User: The target is the inhibitor of dGTPase from Escherichia phage T7: MGRLYSGNLAAFKAATNKLFQLDLAVIYDDWYDAYTRKDCIRLRIEDRSGNLIDTSTFYHHDEDVLFNMCTDWLNHMYDQLKDWK

The starting antibody Fv, numbered sequentially along each chain, is: VH: QVQLVQSGAEVKKPGASVKVSCKGSGYGFKYDAIHWVRQAPGQRLEWIGEIDHERDKTYYNQKFKGRVTLTVDISASTAYMELSSLRSEDTAVYYCARVGWDDDTMEADEVWGQGTLVTVSS VL: DVVMTQSPLSLPVTPGEPASISCRSSQSLQNFDGFNYLNWYLQKPGQSPQLLIYGASIRYSGVPDRFSGSGSGTDFTLKISRVEAEDVGVYYCMQHFQKPRTFGQGTKVEIK

Structure prediction before any mutation:
Amino acid sequence: MGRLYSGNLAAFKAATNKLFQLDLAVIYDDWYDAYTRKDCIRLRIEDRSGNLIDTSTFYHHDEDVLFNMCTDWLNHMYDQLKDWK
Amino acid sequence: QVQLVQSGAEVKKPGASVKVSCKGSGYGFKYDAIHWVRQAPGQRLEWIGEIDHERDKTYYNQKFKGRVTLTVDISASTAYMELSSLRSEDTAVYYCARVGWDDDTMEADEVWGQGTLVTVSS
Amino acid sequence: DVVMTQSPLSLPVTPGEPASISCRSSQSLQNFDGFNYLNWYLQKPGQSPQLLIYGASIRYSGVPDRFSGSGSGTDFTLKISRVEAEDVGVYYCMQHFQKPRTFGQGTKVEIK
């Protein structure tokens, strides 16, 4: 049944949409690390031309915490970039 | 004890394709990622990619973009790496490696195949 | 890509003496919880690579305790407290913090 009910996924999607409103793309990669048994999400923020603005990589064993870490980072990036434009 | 047995050496011409197999024995193959790594003569190890069947994920080193395809046949406990449009610089030993976690011993579990020499010559 | 740089590239040793190999990464391999996504491998002549150390300092099962790893962030060291004849081969560091996974150039350890 999974985490279809998770508010953390909804918050993550909302954070990506805010960056999209700034004409920035959020590129998402995820993988699993067997040595630590943690999931990983790597986020890249790119401009319209595909130039990398910033990137961050998060490892955690708890999926809800992992999405919260990603959301916090995206919201921080939005706050930094909204006035930069 | 898990073993990975790879297919035999191959000699290919430039422009051809090669498909290297990697067969697991002993334990299930389903739950662990299979990595592919190559080593050209006298050179460092180079990661080609990985396939994680359980998570339905395949990752490629962008250096090989469009030329590598990784697959797994779970029923045969065999992983495959196909490399197309071969060039002389693709001459290397190709290794598969299984990376997982052993819940009985609570340790990482890593096993390498014996390697497959692929020679590309005109 | 994360660039991994080893030194020395060649290390002749006398049996029974210590050996030390350095590995440096172009970016930090350390997670916020302190874990370092750095492995050490030995490739003996004519063999496949074998895992020695993961997490910068955790010995893989079956690896003798004369092998130890240390370091964090961008600087890592593999030490062999007393080199034995069976320790000859090429040692590689490898990072798995970022994809693609990348290896160092290798350090060839041989008996002099």
């Amino acid at each position: 049944m999974g985490r279809l009910y998770s508010g953390n996924l909804a918050a993550f999607k909302a954070a990506t949409n805010k960056l999209f409103q700034l004409d920035l793309a959020v590129i998402y990669d995820d993988w699993y690390d067997a040595y630590t048994r943690k999931d990983c999400i790597r986020l890249r923020i790119e401009d319209r031309s595909g130039n990398l603005i910033d990137t961050s990589t998060f490892y955690h064993h708890d999926e809800d915490v992992l999405f919260n870490m990603c959301t916090d980072w995206l919201n921080h990036m939005y706050d930094q970039l909204k006035d930069w434009k | 004890q898990v073993q990975l047995v790879q297919s035999g050496a191959e000699v290919k011409k430039p422009g051809a394709s090669v498909k290297v197999s990697c067969k697991g024995s002993g334990y299930g193959f389903k739950y662990d990622a299979i990595h592919w790594v190559r080593q050209a003569p006298g050179q460092r190890l180079e990661w080609i990619g990985e396939i994680d069947h359980e998570r339905d994920k395949t990752y490629y080193n962008q250096k090989f973009k469009g030329r590598v395809t990784l697959t797994v046949d779970i029923s045969a406990s065999t992983a495959y790496m196909e490399l197309s449009s071969l060039r002389s610089e693709d001459t290397a030993v190709y290794y598969c490696a299984r990376v997982g976690w052993d819940d009985d011993t609570m340790e990482a579990d890593e096993v390498w195949g014996q390697g497959t020499l692929v020679t590309v010559s005109s | 890509d994360v660039v991994m740089t080893q030194s020395p590239l060649s290390l002749p040793v006398t049996p029974g003496e210590p050996a030390s190999i350095s590995c440096r990464s172009s970016q930090s391999l350390q997670n916020f919880d302190g874990f370092n996504y750095l492995n050490w491998y030995l490739q003996k002549p004519g063999q496949s690579p074998q895992l020695l150390i993961y997490g910068a300092s955790i010995r893989y099962s079956g690896v003798p305790d004369r092998f130890s790893g240390s370091g964090s962030g961008t600087d890592f060291t593999l030490k062999i407290s007393r080199v034995e004849a069976e320790d000859v081969g090429v040692y590689y560091c490898m990072q798995h913090f970022q994809k693609p996974r990348t290896f160092g150039q290798g350090t060839k350890v041989e008996i002099k």

Advisor: All structures and binding effects here are computed, and none is experimentally measured.

User: Tell me if heavy-chain Trp101→Tyr + light-chain Lys99→Arg compromises binding.

Advisor: Yes, predicted binding is severely compromised. Originally, Trp101 rests against target Arg37, while Lys99 lies on target Trp31 and hydrogen-bonds through its backbone to target Arg42. The candidate cannot be placed reliably, so neither mutation can be singled out.

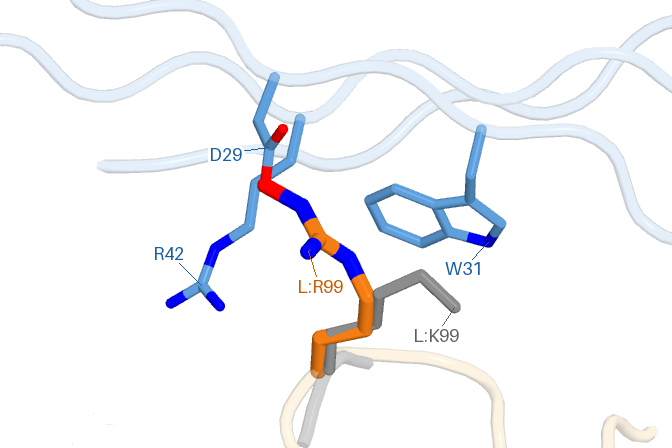
Light-chain Lys99→Arg, old side chain gray and new orange, with target Asp29, Trp31 and Arg42 in blue. Throughout, dashed lines are the polar contacts of just the one model drawn; the text counts only contacts that most of the models share.

User: Would light-chain Phe97→Val be expected to bind less well than the start?

Advisor: Yes, far weaker binding is predicted. The phenylalanine ring sits against target Thr57 and Tyr59. Valine may be too short to replace it, though no dependable pose confirms this.

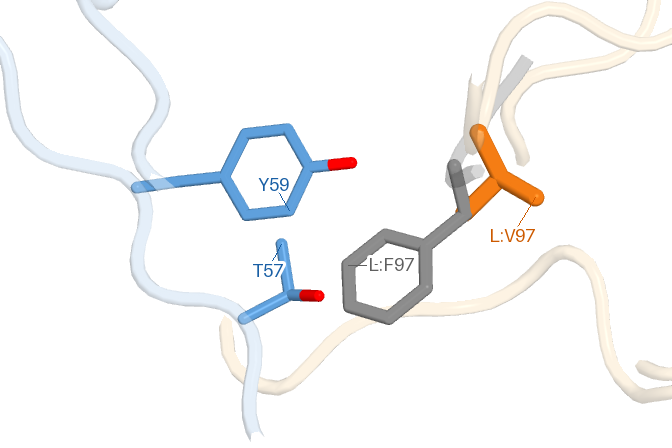
Light-chain Phe97→Val with target Thr57 and Tyr59.

User: Evaluate heavy-chain Ala108→Val + light-chain Phe35→Tyr.

Advisor: It is predicted to outperform the start and becomes the best design so far. Before and after, heavy-chain 108 contacts target Tyr35 and light-chain 35 contacts target Thr36. Valine may fill space better than alanine, but the two contributions cannot be separated.

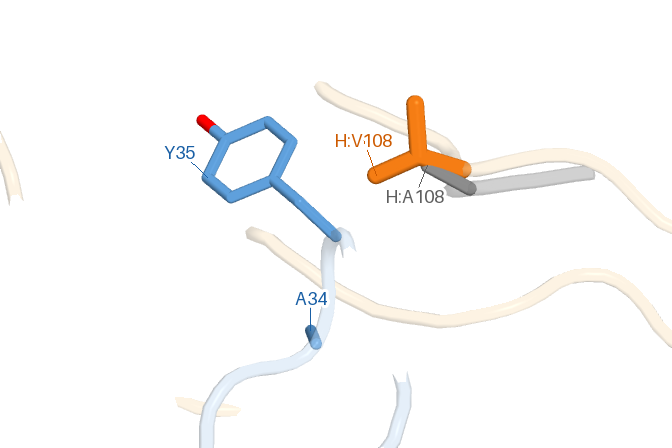
Heavy-chain Ala108→Val with target Ala34 and Tyr35.

User: Does light-chain Tyr54→Ile leave binding intact?

Advisor: Yes, predicted binding improves slightly, and the mutation is kept. Either residue at this framework position touches target Tyr35, while light-chain Asn39 loses its hydrogen bond to that tyrosine. The contacts don't explain the gain.

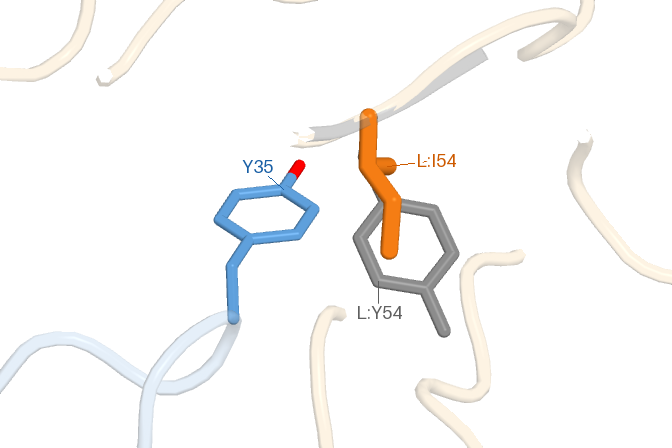
Light-chain Tyr54→Ile with target Tyr35.

User: Should I prioritize heavy-chain Ile34→Val + Met106→Asp?

Advisor: Yes, modelled binding rises slightly, so both carry forward. In CDR-H3, Met106 only grazes target Arg37, whereas aspartate forms a salt bridge with it, a plausible source of the gain. Heavy-chain 34 has no stable target contact either way but could act indirectly, and heavy-chain Val99 now reaches target Ala34.

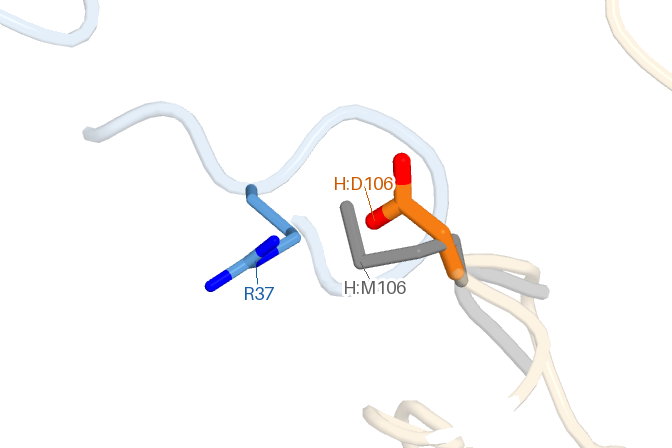
Heavy-chain Met106→Asp with target Arg37.

User: What is the expected outcome of heavy-chain Trp101→Gln + light-chain Phe97→Gln?

Advisor: Greatly diminished binding is expected. Gln101 still meets target Arg37 and adds a hydrogen bond to the target's Ala34 backbone. Gln97 retains its backbone bond to target Tyr59 but loses the packing against target Thr57 and Tyr59. Polar amides seem a poor exchange for one or both rings.

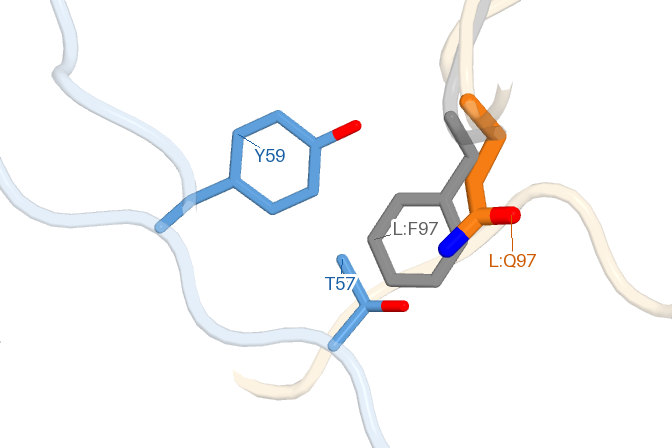
Light-chain Phe97→Gln with target Thr57 and Tyr59.

User: Tell me if heavy-chain Val99→Phe + light-chain Asp33→Tyr compromises binding.

Advisor: Yes, predicted binding falls sharply, and no trustworthy pose emerges. Val99 fits against target Ala34 and Tyr35, where phenylalanine may be too bulky. The light-chain mutation removes a charge paired with target Lys38. Either could be responsible.

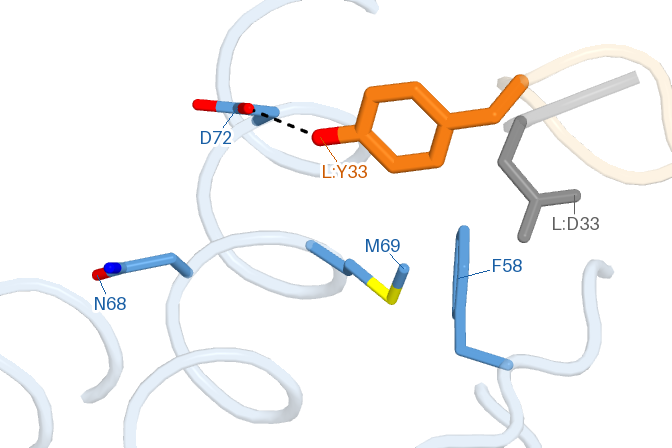
Light-chain Asp33→Tyr, the old binder overlaid on the new pose, with target Phe58, Asn68, Met69 and Asp72.

User: Would heavy-chain Ala33→Ile + light-chain Asn31→Asp be expected to bind less well?

Advisor: No, slightly better binding is predicted, making this the best design so far. Asn31 merely brushes target Lys38 and Tyr59, but aspartate joins light-chain Asp33 in salt-bridging that lysine. The isoleucine adds faint contact with target Tyr32 and Ala34. Charge pairing is the likelier explanation, though it isn't tested alone.

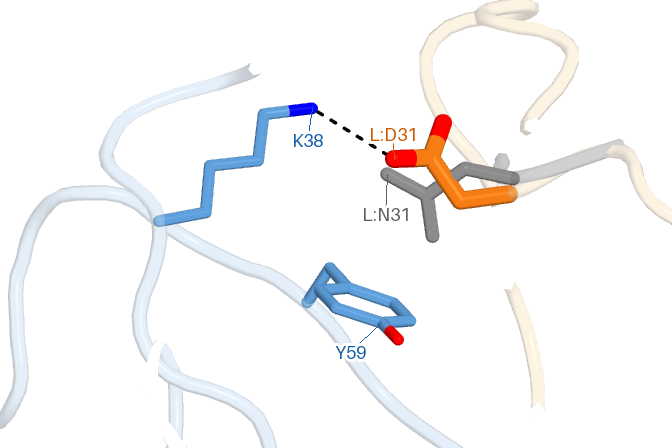
Light-chain Asn31→Asp with target Lys38 and Tyr59.

User: Evaluate heavy-chain Val108→Tyr + light-chain Lys99→Phe.

Advisor: It is predicted to fall far short of the best design so far. Tyr108 adds a hydrogen bond to target Tyr35, and Phe99 preserves lysine's contacts with target Trp31 and Arg42. Elsewhere contacts come and go, with heavy-chain Val99 losing target Ala34. Crowding is possible, but the contacts don't account for so large a drop.

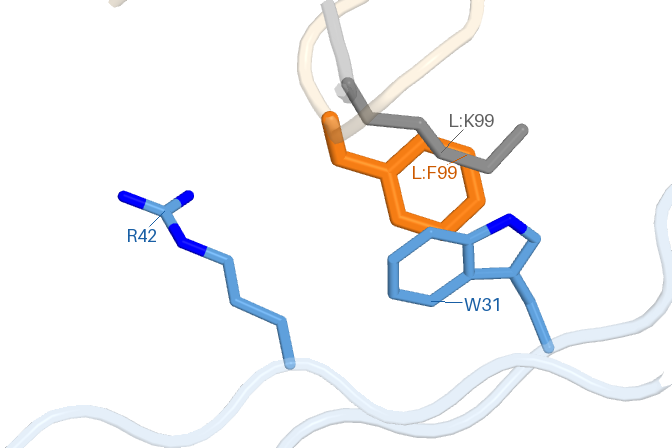
Light-chain Lys99→Phe with target Trp31 and Arg42.

User: Does light-chain Phe97→Met leave binding intact?

Advisor: No, it impairs predicted binding. The backbone bond to target Tyr59 survives, but packing against target Thr57 and Tyr59 disappears. This single mutation suggests that hydrophobicity alone is insufficient and the flat ring matters.

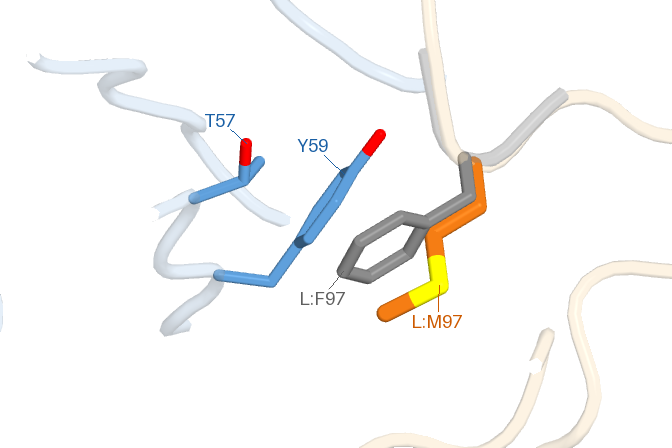
Light-chain Phe97→Met with target Thr57 and Tyr59.

User: Should I prioritize light-chain Phe97→Arg?

Advisor: No, computed binding falls. Arginine likewise keeps only the backbone bond, and light-chain Tyr37 loses its packing against target Asp33 and Thr36. New polar contacts elsewhere apparently cannot make up for the missing ring.

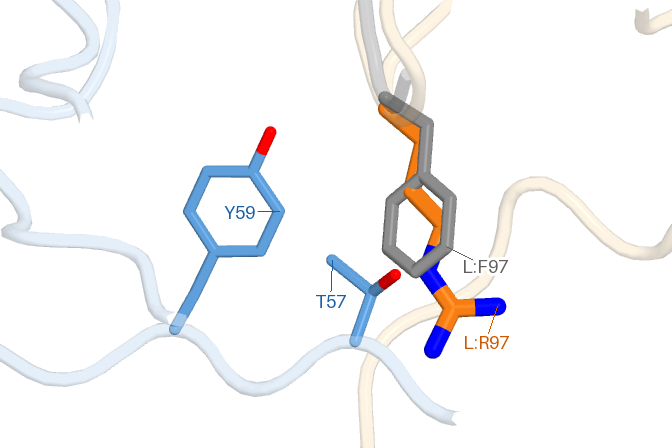
Light-chain Phe97→Arg with target Thr57 and Tyr59.

User: What is the expected outcome of light-chain His96→Tyr?

Advisor: Binding is expected to stay about the same, so histidine remains. Tyrosine trades a hydrogen bond to target Asp33 for packing against it and still contacts target Tyr35 and Tyr59. Heavy-chain Asp106 loses its salt bridge, but gains and losses seem to balance.

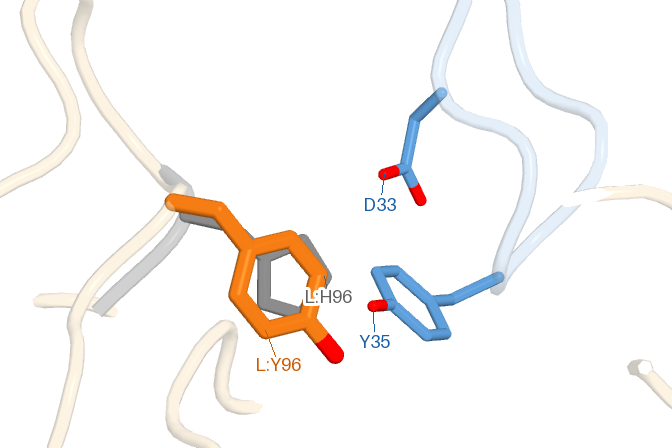
Light-chain His96→Tyr with target Asp33 and Tyr35.

User: Tell me if light-chain Phe32→Gly + His96→Arg compromises binding.

Advisor: No, predicted binding is intact, though without a gain neither is kept. Glycine gives up contact with target Phe58 and Met69, while arginine turns the hydrogen bond to target Asp33 into a salt bridge. These effects may cancel, or both may be small.

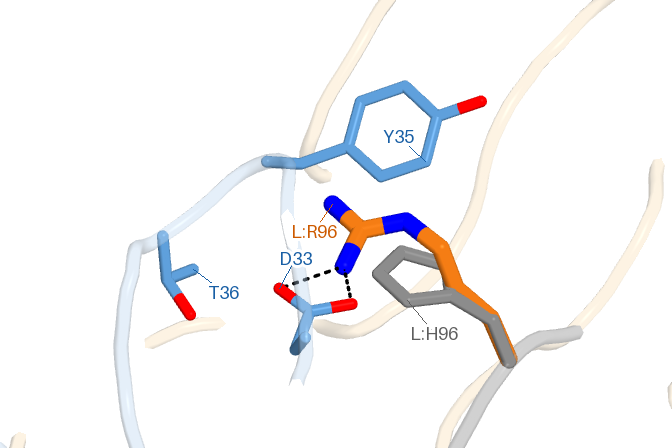
Light-chain His96→Arg with target Asp33, Tyr35 and Thr36.

User: Would heavy-chain Lys57→Leu be expected to bind less well than the best design so far?

Advisor: No, comparable binding is predicted, and lysine stays. Its salt bridge to target Asp30 gives way to glancing contact with target Asp30 and Trp31. That bridge may contribute little, perhaps because water competes for the charges.

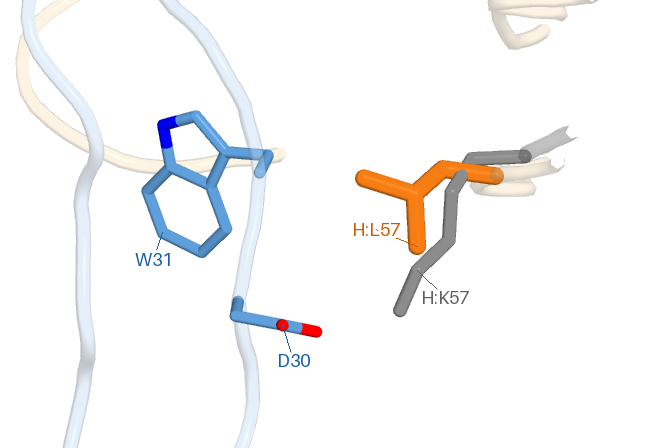
Heavy-chain Lys57→Leu with target Asp30 and Trp31.

User: Evaluate heavy-chain Ile33→Asn + light-chain Asp33→Asn.

Advisor: In the predictions, it probably underperforms the best design so far. Heavy-chain 33 skims target Tyr32 and Ala34 either way. The neutral light-chain asparagine loses the salt bridge to target Lys38, which may be the greater cost.

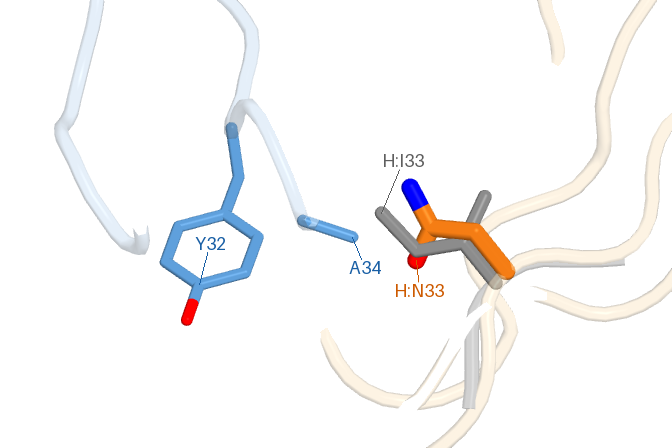
Heavy-chain Ile33→Asn with target Tyr32 and Ala34.

User: Does heavy-chain Tyr59→Asn leave binding intact?

Advisor: Yes, modelled binding is essentially untouched, and the mutation isn't adopted. Tyrosine lies against target Asp30 and Trp31 and hydrogen-bonds to the former's backbone, while asparagine hardly reaches them. Heavy-chain Lys57 takes over that bond, possibly compensating.

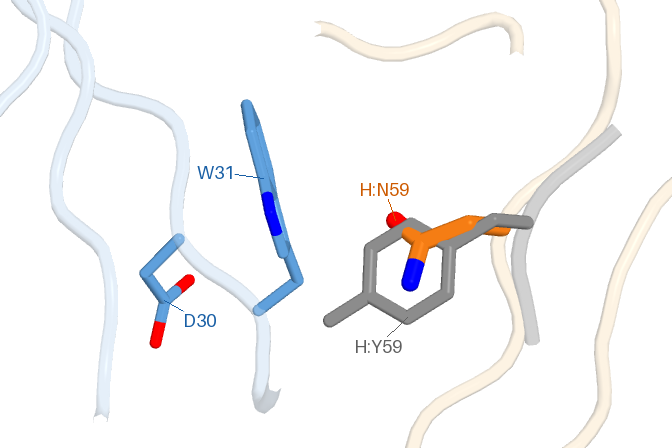
Heavy-chain Tyr59→Asn with target Asp30 and Trp31.

User: Should I prioritize heavy-chain Trp101→Ile + light-chain Lys99→Trp?

Advisor: No, predicted binding drops steeply. Ile101 still contacts target Arg37, and Trp99 still meets target Trp31 and Arg42. However, neighbouring light-chain Gln98 loses its hydrogen bonds to target Arg42 and Thr57, hinting at a disturbed CDR-L3. Either mutation could contribute.

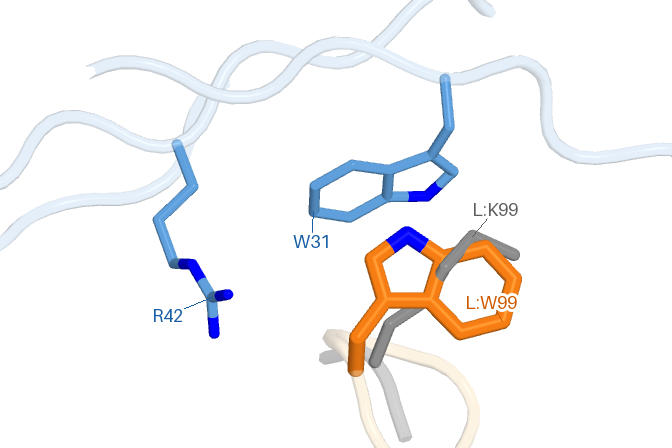
Light-chain Lys99→Trp with target Trp31 and Arg42.

User: Which candidate is best overall?

Advisor: The one combining heavy-chain Ala33→Ile + Ile34→Val + Met106→Asp + Ala108→Val with light-chain Asn31→Asp + Phe35→Tyr + Tyr54→Ile. It is predicted to bind far better than the start, with a confidently modelled interface.

Its sequence is: VH: QVQLVQSGAEVKKPGASVKVSCKGSGYGFKYDIVHWVRQAPGQRLEWIGEIDHERDKTYYNQKFKGRVTLTVDISASTAYMELSSLRSEDTAVYYCARVGWDDDTDEVDEVWGQGTLVTVSS VL: DVVMTQSPLSLPVTPGEPASISCRSSQSLQDFDGYNYLNWYLQKPGQSPQLLIIGASIRYSGVPDRFSGSGSGTDFTLKISRVEAEDVGVYYCMQHFQKPRTFGQGTKVEIK

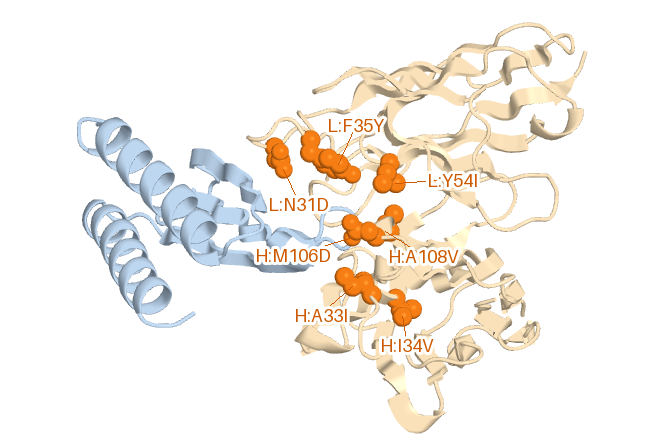
The final complex, target pale blue and binder pale orange, with side chains that differ from the start as orange spheres.

User: What does this target want from a binder?

Advisor: The predictions most clearly favor phenylalanine at light-chain 97, against target Thr57 and Tyr59. From paired mutations, they also favor aspartates at light-chain 31 and 33 for target Lys38, and at heavy-chain 106 for target Arg37. Around target Tyr35, the preferred design has moderately sized aliphatic residues (heavy-chain Val99 and Val108, light-chain Ile54), with hydrogen bonds from heavy-chain Glu110 and light-chain Tyr41.

Heavy-chain 57 and 59 and light-chain 96 tolerate the substitutions tried. Heavy-chain Trp101 and light-chain Lys99 are safest retained, since every candidate changing them fares far worse, although neither is changed alone. The predictions argue against losing the ring at light-chain 97 and, less certainly, against neutralizing light-chain Asp33 or placing bulky aromatics at heavy-chain 99 or 108.